The target is a dual OB-containing domain-containing protein from Prevotellaceae, with this sequence: MNTILIVSRTQMSHGVCVGGIVEETNEFIRLHTDTGGNLPTEAPYQIGDRWHMLVEPAWNARPKPHVEDRQTTAVQHLENVGMQGVANFIRQHCSITEGCITQLFNHTLQFSGPHFLTGSVGKDHVPDHSVAFWVADKDLMKHDNSFQGKPGVYYLYGSYRIKYVGFQTPLDCIPQGTVLRMSLANWWKKGDSDEERCYLQLSGWYV

The starting binder is an antibody Fv: VH: QVQLVQSGAEVKKPGASVKVSCKAFGYTSTSNLIHWVRQAPGQGLEWVGWIIISSDYTNYAQKFQGRVTMTRDTSISTAYMELSRLRSDDTAVYYCARGGRHLLPLDIWGQGTMVTVSS VL: DIQMTQSPSSVSASVGDRVTIACRASESIPNFLNWYQQRPGKAPQLLIYAASRLHSGVPSRFSGSGSGTDFTLTINSLQPEDFATYYCQQSKKLPTTFGGGTKLEIK

This is the structural model for those sequences.
Amino acid sequence: MNTILIVSRTQMSHGVCVGGIVEETNEFIRLHTDTGGNLPTEAPYQIGDRWHMLVEPAWNARPKPHVEDRQTTAVQHLENVGMQGVANFIRQHCSITEGCITQLFNHTLQFSGPHFLTGSVGKDHVPDHSVAFWVADKDLMKHDNSFQGKPGVYYLYGSYRIKYVGFQTPLDCIPQGTVLRMSLANWWKKGDSDEERCYLQLSGWYV
Amino acid sequence: QVQLVQSGAEVKKPGASVKVSCKAFGYTSTSNLIHWVRQAPGQGLEWVGWIIISSDYTNYAQKFQGRVTMTRDTSISTAYMELSRLRSDDTAVYYCARGGRHLLPLDIWGQGTMVTVSS
Amino acid sequence: DIQMTQSPSSVSASVGDRVTIACRASESIPNFLNWYQQRPGKAPQLLIYAASRLHSGVPSRFSGSGSGTDFTLTINSLQPEDFATYYCQQSKKLPTTFGGGTKLEIK
């Protein structure tokens, strides 16, 4: 039996993606269904909720870096601490990378790109986690998506460009000092001859 | 398309035990959560407990602690409820129902199993 | 344990009527409230979850409302198949508990 603080909930085309922190260990987990997928849209979890839950190993454990999946069973809703309560908990109890983007994921990110640097992880240096909390040393500025054929929301951190994959309303500027939630995408290759990589993504923030 | 089919009616004497089965059809999952709910004749619904099929973890209502055991056999997609030291006020229809691990509603119910406890 | 109180315990109504059934929780359960219909001799069936969301296949004449401690099931334009017993259930914490039921009878 653990106490889980819900720190992310993202509506997907097929259910919801829910993340939490195990208060007893301060580790991030993803709450999974019996078959290792997104939760049903009926799932009751809201950001800031504290729940007593059973936490069990994932049905189908994914390889590194995506090791945070857990099968969970809700026992009791305790309270909701709000977005500020979540931010305070993360600042007090969780590992936070402070400073440059290059420090994230144990310095395993590689950066490339013709105009802006895009971060990713390759198979030579795979981190042991796919979710990290970050306090950047600069503002993140919403990037105008004027490129044709590249839908979505992006943020610029200096010369680095980061895709936003969360469902919070995009801010024009995310101020320096904001607690950010960063994630690594699933292993993916752009073309048949390309190496599979996990791309760096911005998944949320706490204000 | 998904069905839960329960074992047939039982008549028992006080002090005996009963074991009711609940078999899933149309969908086989070792990860589902099965609730057991009973209803005495002319009365409302009373939660007995649940079992997590994948882990054998159980939670029982306090009233049934020490008298109820919930188990499962994943090879035949079947959950079981055994109630011991029966007494006449255990006479009820016993339902199994599917819920999710995330306090999801009971969306699929078995047909019920009548258990009669008579002297 | 969270106690669920339903009212009325029974109601007589005619086809075409509008009926309202109340459910009250002994403590706040935000929207962790479900409604079930039980026809005579049959197992219960889910009607509404999360206080107000219709389960798949449930006719739109059924609706649920409320949050916190006070909840309502409304049936608009009763049909012959709606004469049954209705139960609310809280799903905020274990043990999950049911209201005492409301029997809807033909007048």

The site spans target strands, including Leu54, Glu56 and the stretch from Gln71 to Leu78, and loops carrying Asp34, Glu42 and Pro44. Heavy Arg101 forms salt bridges with target Asp34 and Glu56, while light Phe32 rests against target Pro44, Trp51 and His77. Both chains make backbone hydrogen bonds to a target strand.

Binder residues are marked heavy or light and numbered sequentially along each chain. Each round modifies the incumbent, the best design so far, and is compared with it. All structures and outcomes here are a model's predictions, plausible but untested by experiment.

What happens with heavy L104V + light K93V, one in each chain's third CDR loop?

Predicted binding is weaker. In the incumbent, heavy Leu104 lies against target Pro40 and Glu42, and light Lys93 against target Gln76. Valine is shorter than either and may not reach these partners, but the variant cannot be placed reliably, and neither substitution is tested alone.

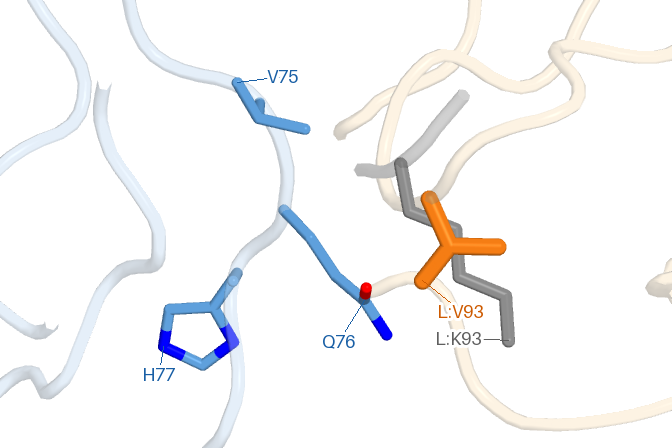
Light K93V is shown with the old side chain in gray, the new one in orange, and target Val75, Gln76 and His77 in blue. In every panel, a dashed line is a polar contact in that particular model; only those that persist from model to model count as bonds in the text.

How does light K92D, a charge reversal in CDR-L3, fare?

The predicted effect is negative. Light Lys92 leans on target His77 and hydrogen-bonds to its backbone. Aspartate could in principle keep a bond between backbones, but its short, acidic side chain may sit poorly here. With the new arrangement uncertain, that remains an inference.

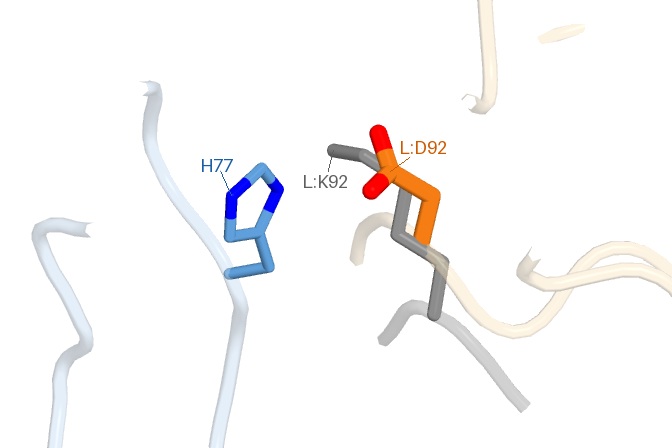
Light K92D is drawn beside target His77.

What does heavy L33D do in CDR-H1?

It is predicted to diminish binding, so the starting design stays. Heavy Leu33 only grazes target Thr73, and no dependable structure emerges for the aspartate. So faint a contact explains little, though partly burying a charge could be costly.

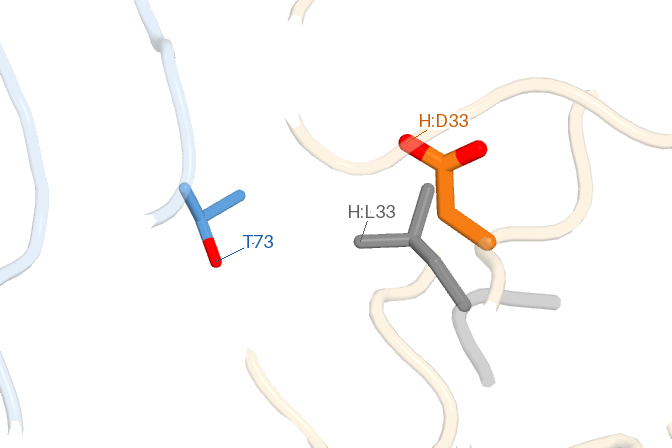
Heavy L33D appears with target Thr73.

What comes of light P30R in CDR-L1?

Predicted binding is much stronger, and this design becomes the incumbent. The proline has no lasting contact with the target. Arginine forms a salt bridge with target Asp49, hydrogen-bonds to the backbone of target Pro44, and both touches and hydrogen-bonds to target Gln46. Its long reach and positive, donor-rich tip appear to suit this cluster of oxygen atoms.

The binder also shifts. Heavy Leu33 settles against target Thr73, and heavy Trp50 and light Leu94 against target Val75. Heavy Leu104 and light Tyr49 leave target Glu42, and heavy Arg101 leaves target Thr72.

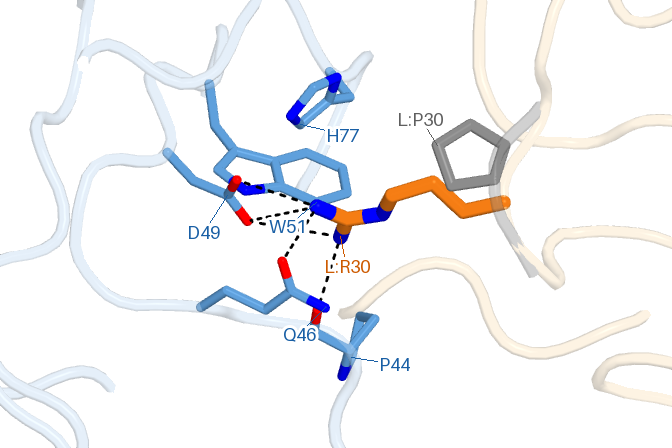
Light P30R is shown among target Pro44, Gln46, Asp49, Trp51 and His77.

How does the design respond to heavy I52N in CDR-H2?

This substitution is computed to be highly unfavorable. Heavy Ile52 fits against target Leu54 and Thr73. Asparagine is similar in size but polar, so it probably makes a poor partner for their nonpolar surfaces, although its own contacts cannot be assigned with confidence.

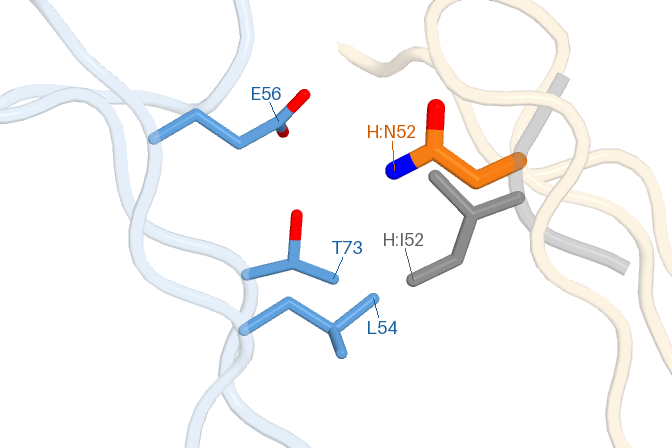
Heavy I52N is drawn with target Leu54, Glu56 and Thr73.

What about light R53Y + light K92Y, in CDR-L2 and CDR-L3?

The pair is predicted to diminish binding sharply. In the incumbent, light Arg53 touches target Glu42, while light Lys92 contacts target His77 and pairs with its backbone. Two flexible, positive side chains become bulky rings, which may fit this acidic site less well. The model offers no trustworthy placement, and this round cannot apportion the loss.

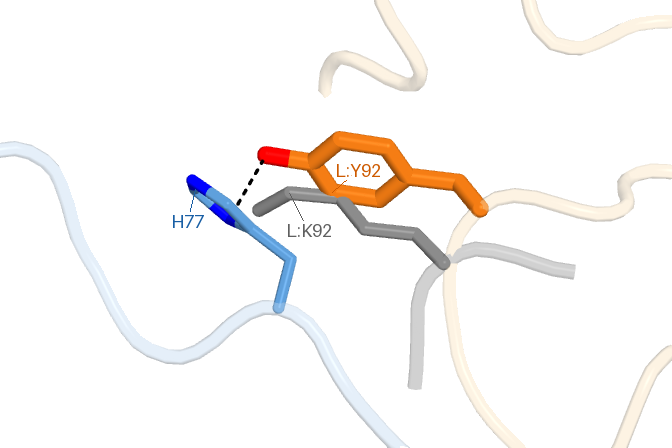
Light K92Y appears next to target His77.

What is the effect of light R30L, which puts a nonpolar side chain in CDR-L1?

Predicted binding is far weaker. The arginine's bonds to target Pro44, Gln46 and Asp49 disappear, and leucine merely brushes target His77. A hydrocarbon side chain has neither charge nor hydrogen-bond donors, which suggests that filling the space is not enough.

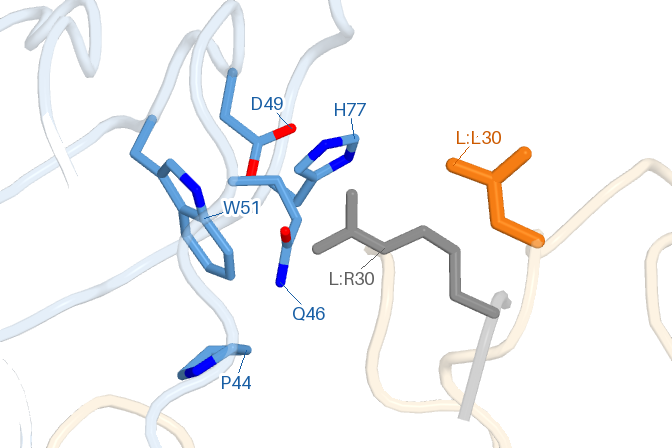
Light R30L is shown with target Pro44, Gln46, Asp49 and His77.

How does heavy S31T + heavy I52R, across CDR-H1 and CDR-H2, compare?

The predicted effect is strongly negative. Heavy Thr31 touches target Asp34 without the serine's hydrogen bond. Heavy Arg52 keeps the isoleucine's contact with target Leu54, trades packing on target Thr73 for a hydrogen bond, and adds a salt bridge to target Glu56.

However, heavy Arg101 loses those same bonds to target Thr73 and Glu56, and light Leu94 stops packing against target Val75. The two arginines may compete for partners, though the threonine could share responsibility.

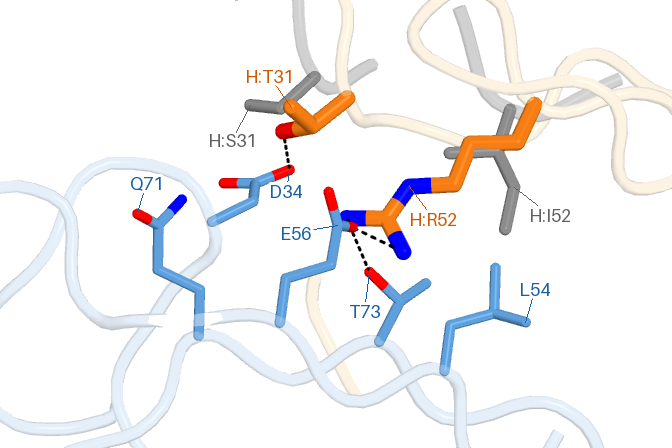
Heavy I52R and heavy S31T are drawn with target Asp34, Leu54, Glu56 and Thr73.

What follows from heavy S29F + light T96W, in CDR-H1 and CDR-L3?

Together they are predicted to boost binding, and both are carried forward. Heavy Ser29's hydrogen bond to target Asp34 is lost, and neither new ring touches the target consistently. Elsewhere, light Tyr49 returns to target Glu42. The rings might support the binder's own loops, but the contacts do not explain the gain or show which substitution supplies it.

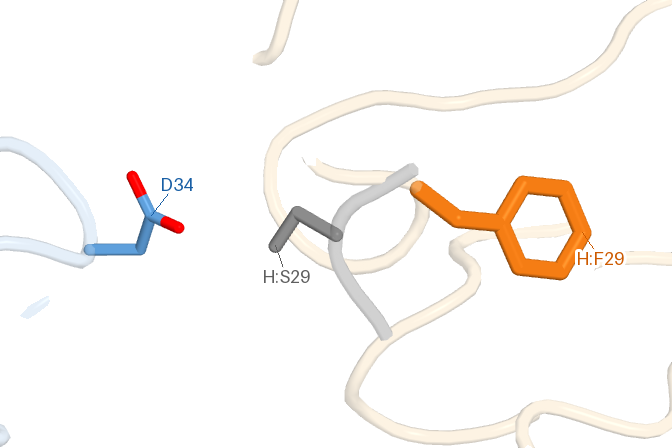
Heavy S29F is shown with target Asp34.

Where does light R30E, a charge reversal in CDR-L1, leave the design?

It leaves predicted binding much weaker. Glutamate makes only a glancing contact with target His77, giving up the bonds to target Pro44, Gln46 and Asp49, and the last of these may repel it. Nearby, light Lys92 exchanges its backbone pairing with target His77 for another hydrogen bond, and light Leu94 loses its bond to target Gln76. Proline, leucine and glutamate all lack arginine's positive tip, a likely reason each trails it.

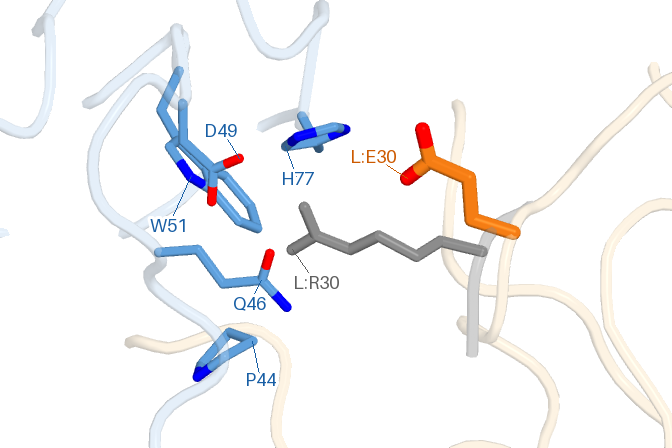
Light R30E appears among target Pro44, Gln46, Asp49 and His77.

What does light Y49F do in the framework?

The predicted effect is about neutral, and the incumbent keeps its tyrosine. Either ring lies against target Glu42, so the hydroxyl seems to contribute little.

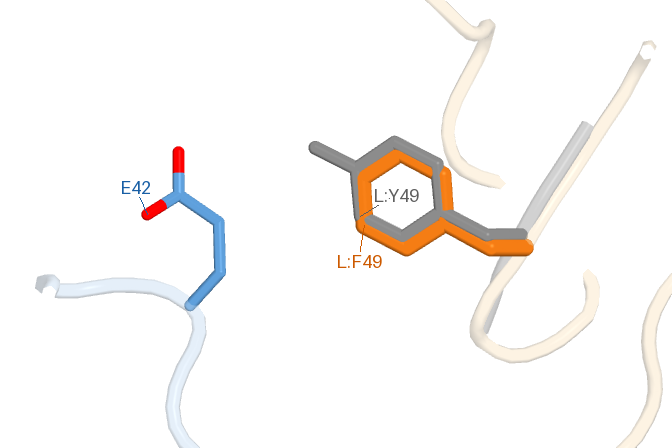
Light Y49F is drawn beside target Glu42.

How does heavy R101S play out in CDR-H3?

It is computed to be unfavorable. Serine retains the backbone pairing with target Ala74 and still touches target Thr73, but loses the hydrogen bond to that threonine and the salt bridge to target Glu56. It bonds instead to target Asp34, which heavy Ser31 releases.

Heavy His102 gains contacts with target Thr72, while light Phe32 leaves target His77 and light Tyr49 leaves target Glu42. The new interactions apparently fall short of replacing the old ones.

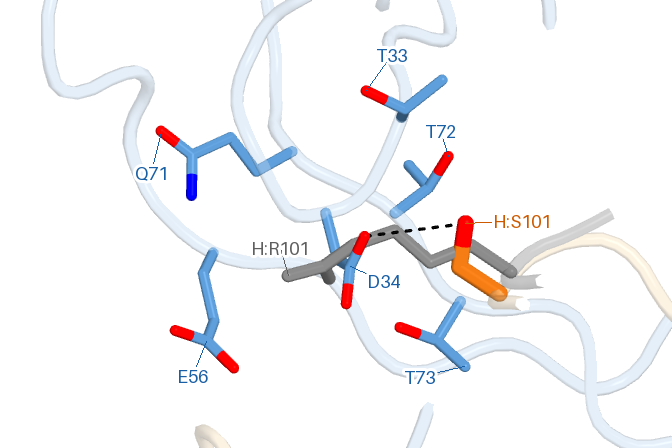
Heavy R101S is shown with target Asp34, Glu56, Thr72 and Thr73.

And heavy S31K + heavy R101T, in CDR-H1 and CDR-H3?

Predicted binding is weaker in this round. Heavy Lys31 reaches target Trp59 but drops the serine's hydrogen bond to target Asp34. Heavy Thr101 touches target Asp34 and Thr73 and bonds to the aspartate's backbone, without the arginine's bonds to target Glu56, Thr73 and Ala74.

Heavy Tyr57 and heavy His102 pick up contacts, and light Phe32 loses target His77. Both replacements for heavy Arg101 forfeit the salt bridge, a plausible shared cause, although the lysine may matter too.

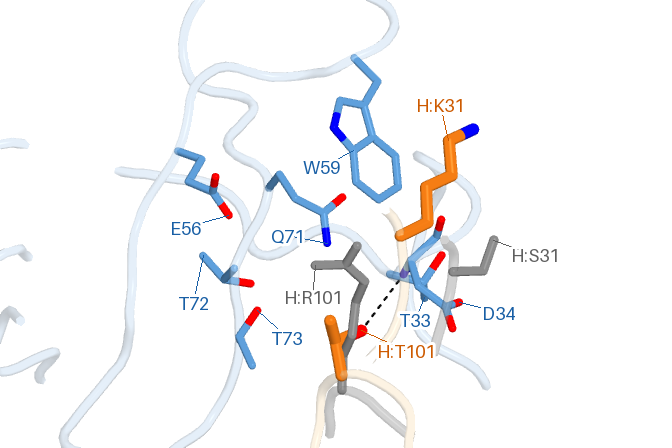
Heavy R101T and heavy S31K appear with target Asp34, Glu56, Trp59 and Thr73.

What results from light L94Y in CDR-L3?

The substitution is predicted to diminish binding greatly. Tyrosine still touches target Val75, but the hydrogen bond from its backbone to target Gln76 is gone, and heavy Trp50 loses contact with that valine. Farther off, heavy Asn32 and heavy Arg101 engage target Asp34 in place of heavy Ser31, and heavy Ser55 bonds to target Glu56. The ring may crowd a spot where both chains meet the target strand.

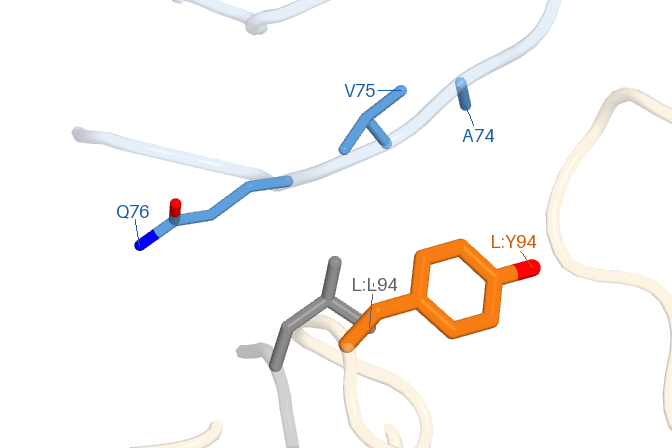
Light L94Y is drawn with target Ala74, Val75 and Gln76.

How does heavy I52L + light F32Y, in CDR-H2 and CDR-L1, turn out?

The predicted effect is negative. Heavy Leu52 keeps target Thr73 but loses target Leu54. Light Tyr32 preserves the ring contacts with target Pro44, Trp51 and His77 and adds a hydrogen bond to the proline's backbone, while light Arg30 loses its own bond there. Heavy Leu103 also comes to touch that proline. Poorer packing or competition for a backbone oxygen could be responsible, and the pair does not separate them.

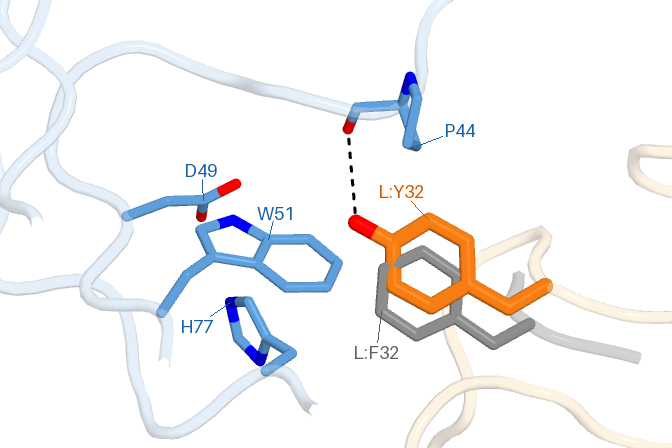
Light F32Y is shown with target Pro44, Asp49, Trp51 and His77.

What happens with heavy P105Y in CDR-H3?

It is computed to be favorable and joins the incumbent. Neither proline nor tyrosine holds a steady contact with the target. Heavy His102 now touches target Thr72 and bonds to its backbone, and heavy Tyr57 meets target Met1, while heavy Leu103 leaves target Trp51 and Ala74. The benefit seems indirect, perhaps because replacing a rigid proline lets the loop settle differently.

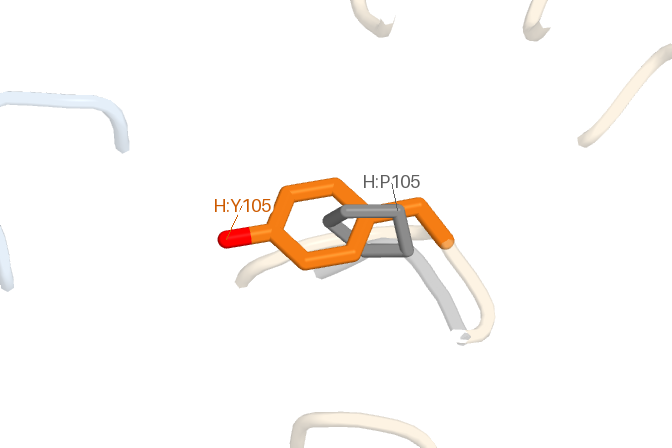
Heavy P105Y is shown with no target residue near enough to draw.

Which design is best overall?

It carries light P30R + heavy S29F + light T96W + heavy P105Y. Its predicted binding is much stronger than that of the starting design, and its interface is modelled with confidence.

Its sequence is: VH: QVQLVQSGAEVKKPGASVKVSCKAFGYTFTSNLIHWVRQAPGQGLEWVGWIIISSDYTNYAQKFQGRVTMTRDTSISTAYMELSRLRSDDTAVYYCARGGRHLLYLDIWGQGTMVTVSS VL: DIQMTQSPSSVSASVGDRVTIACRASESIRNFLNWYQQRPGKAPQLLIYAASRLHSGVPSRFSGSGSGTDFTLTINSLQPEDFATYYCQQSKKLPWTFGGGTKLEIK

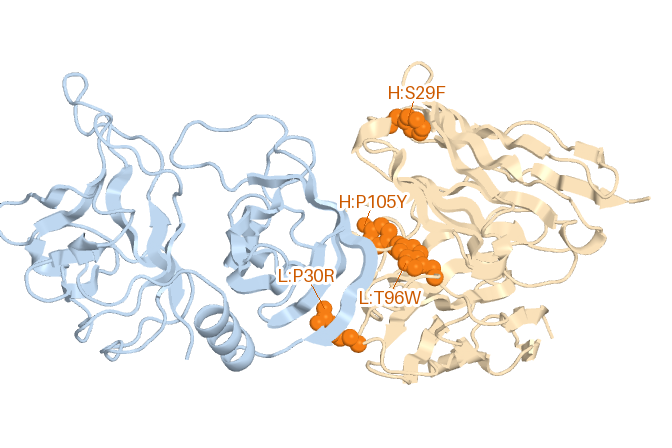
The whole complex shows the target in pale blue and the binder in pale orange, with side chains that differ from the start as orange spheres.

What does this target want from a binder?

The predictions favor long, positive side chains at two acidic spots: light Arg30 at target Asp49, with hydrogen bonds to target Pro44 and Gln46, and heavy Arg101 at target Glu56. They favor well-fitted aliphatic side chains on the strands, with heavy Ile52 against target Leu54 and Thr73 and light Leu94 against target Val75. The best model also keeps light Lys92 at target His77, light Phe32 at target Trp51, heavy His102 at target Tyr45, and backbone hydrogen bonds along the target strand.

Tyrosine and phenylalanine serve about equally at light position 49. Away from direct contact, the predictions favor heavy Tyr105 and the pairing of heavy Phe29 with light Trp96.

They disfavor acidic residues at light positions 30 and 92 and heavy position 33, leucine at light 30, asparagine at heavy 52, a short side chain at heavy 101, and tyrosine at light 94. They also suggest caution about any new polar bond that takes over a partner another binder residue already holds.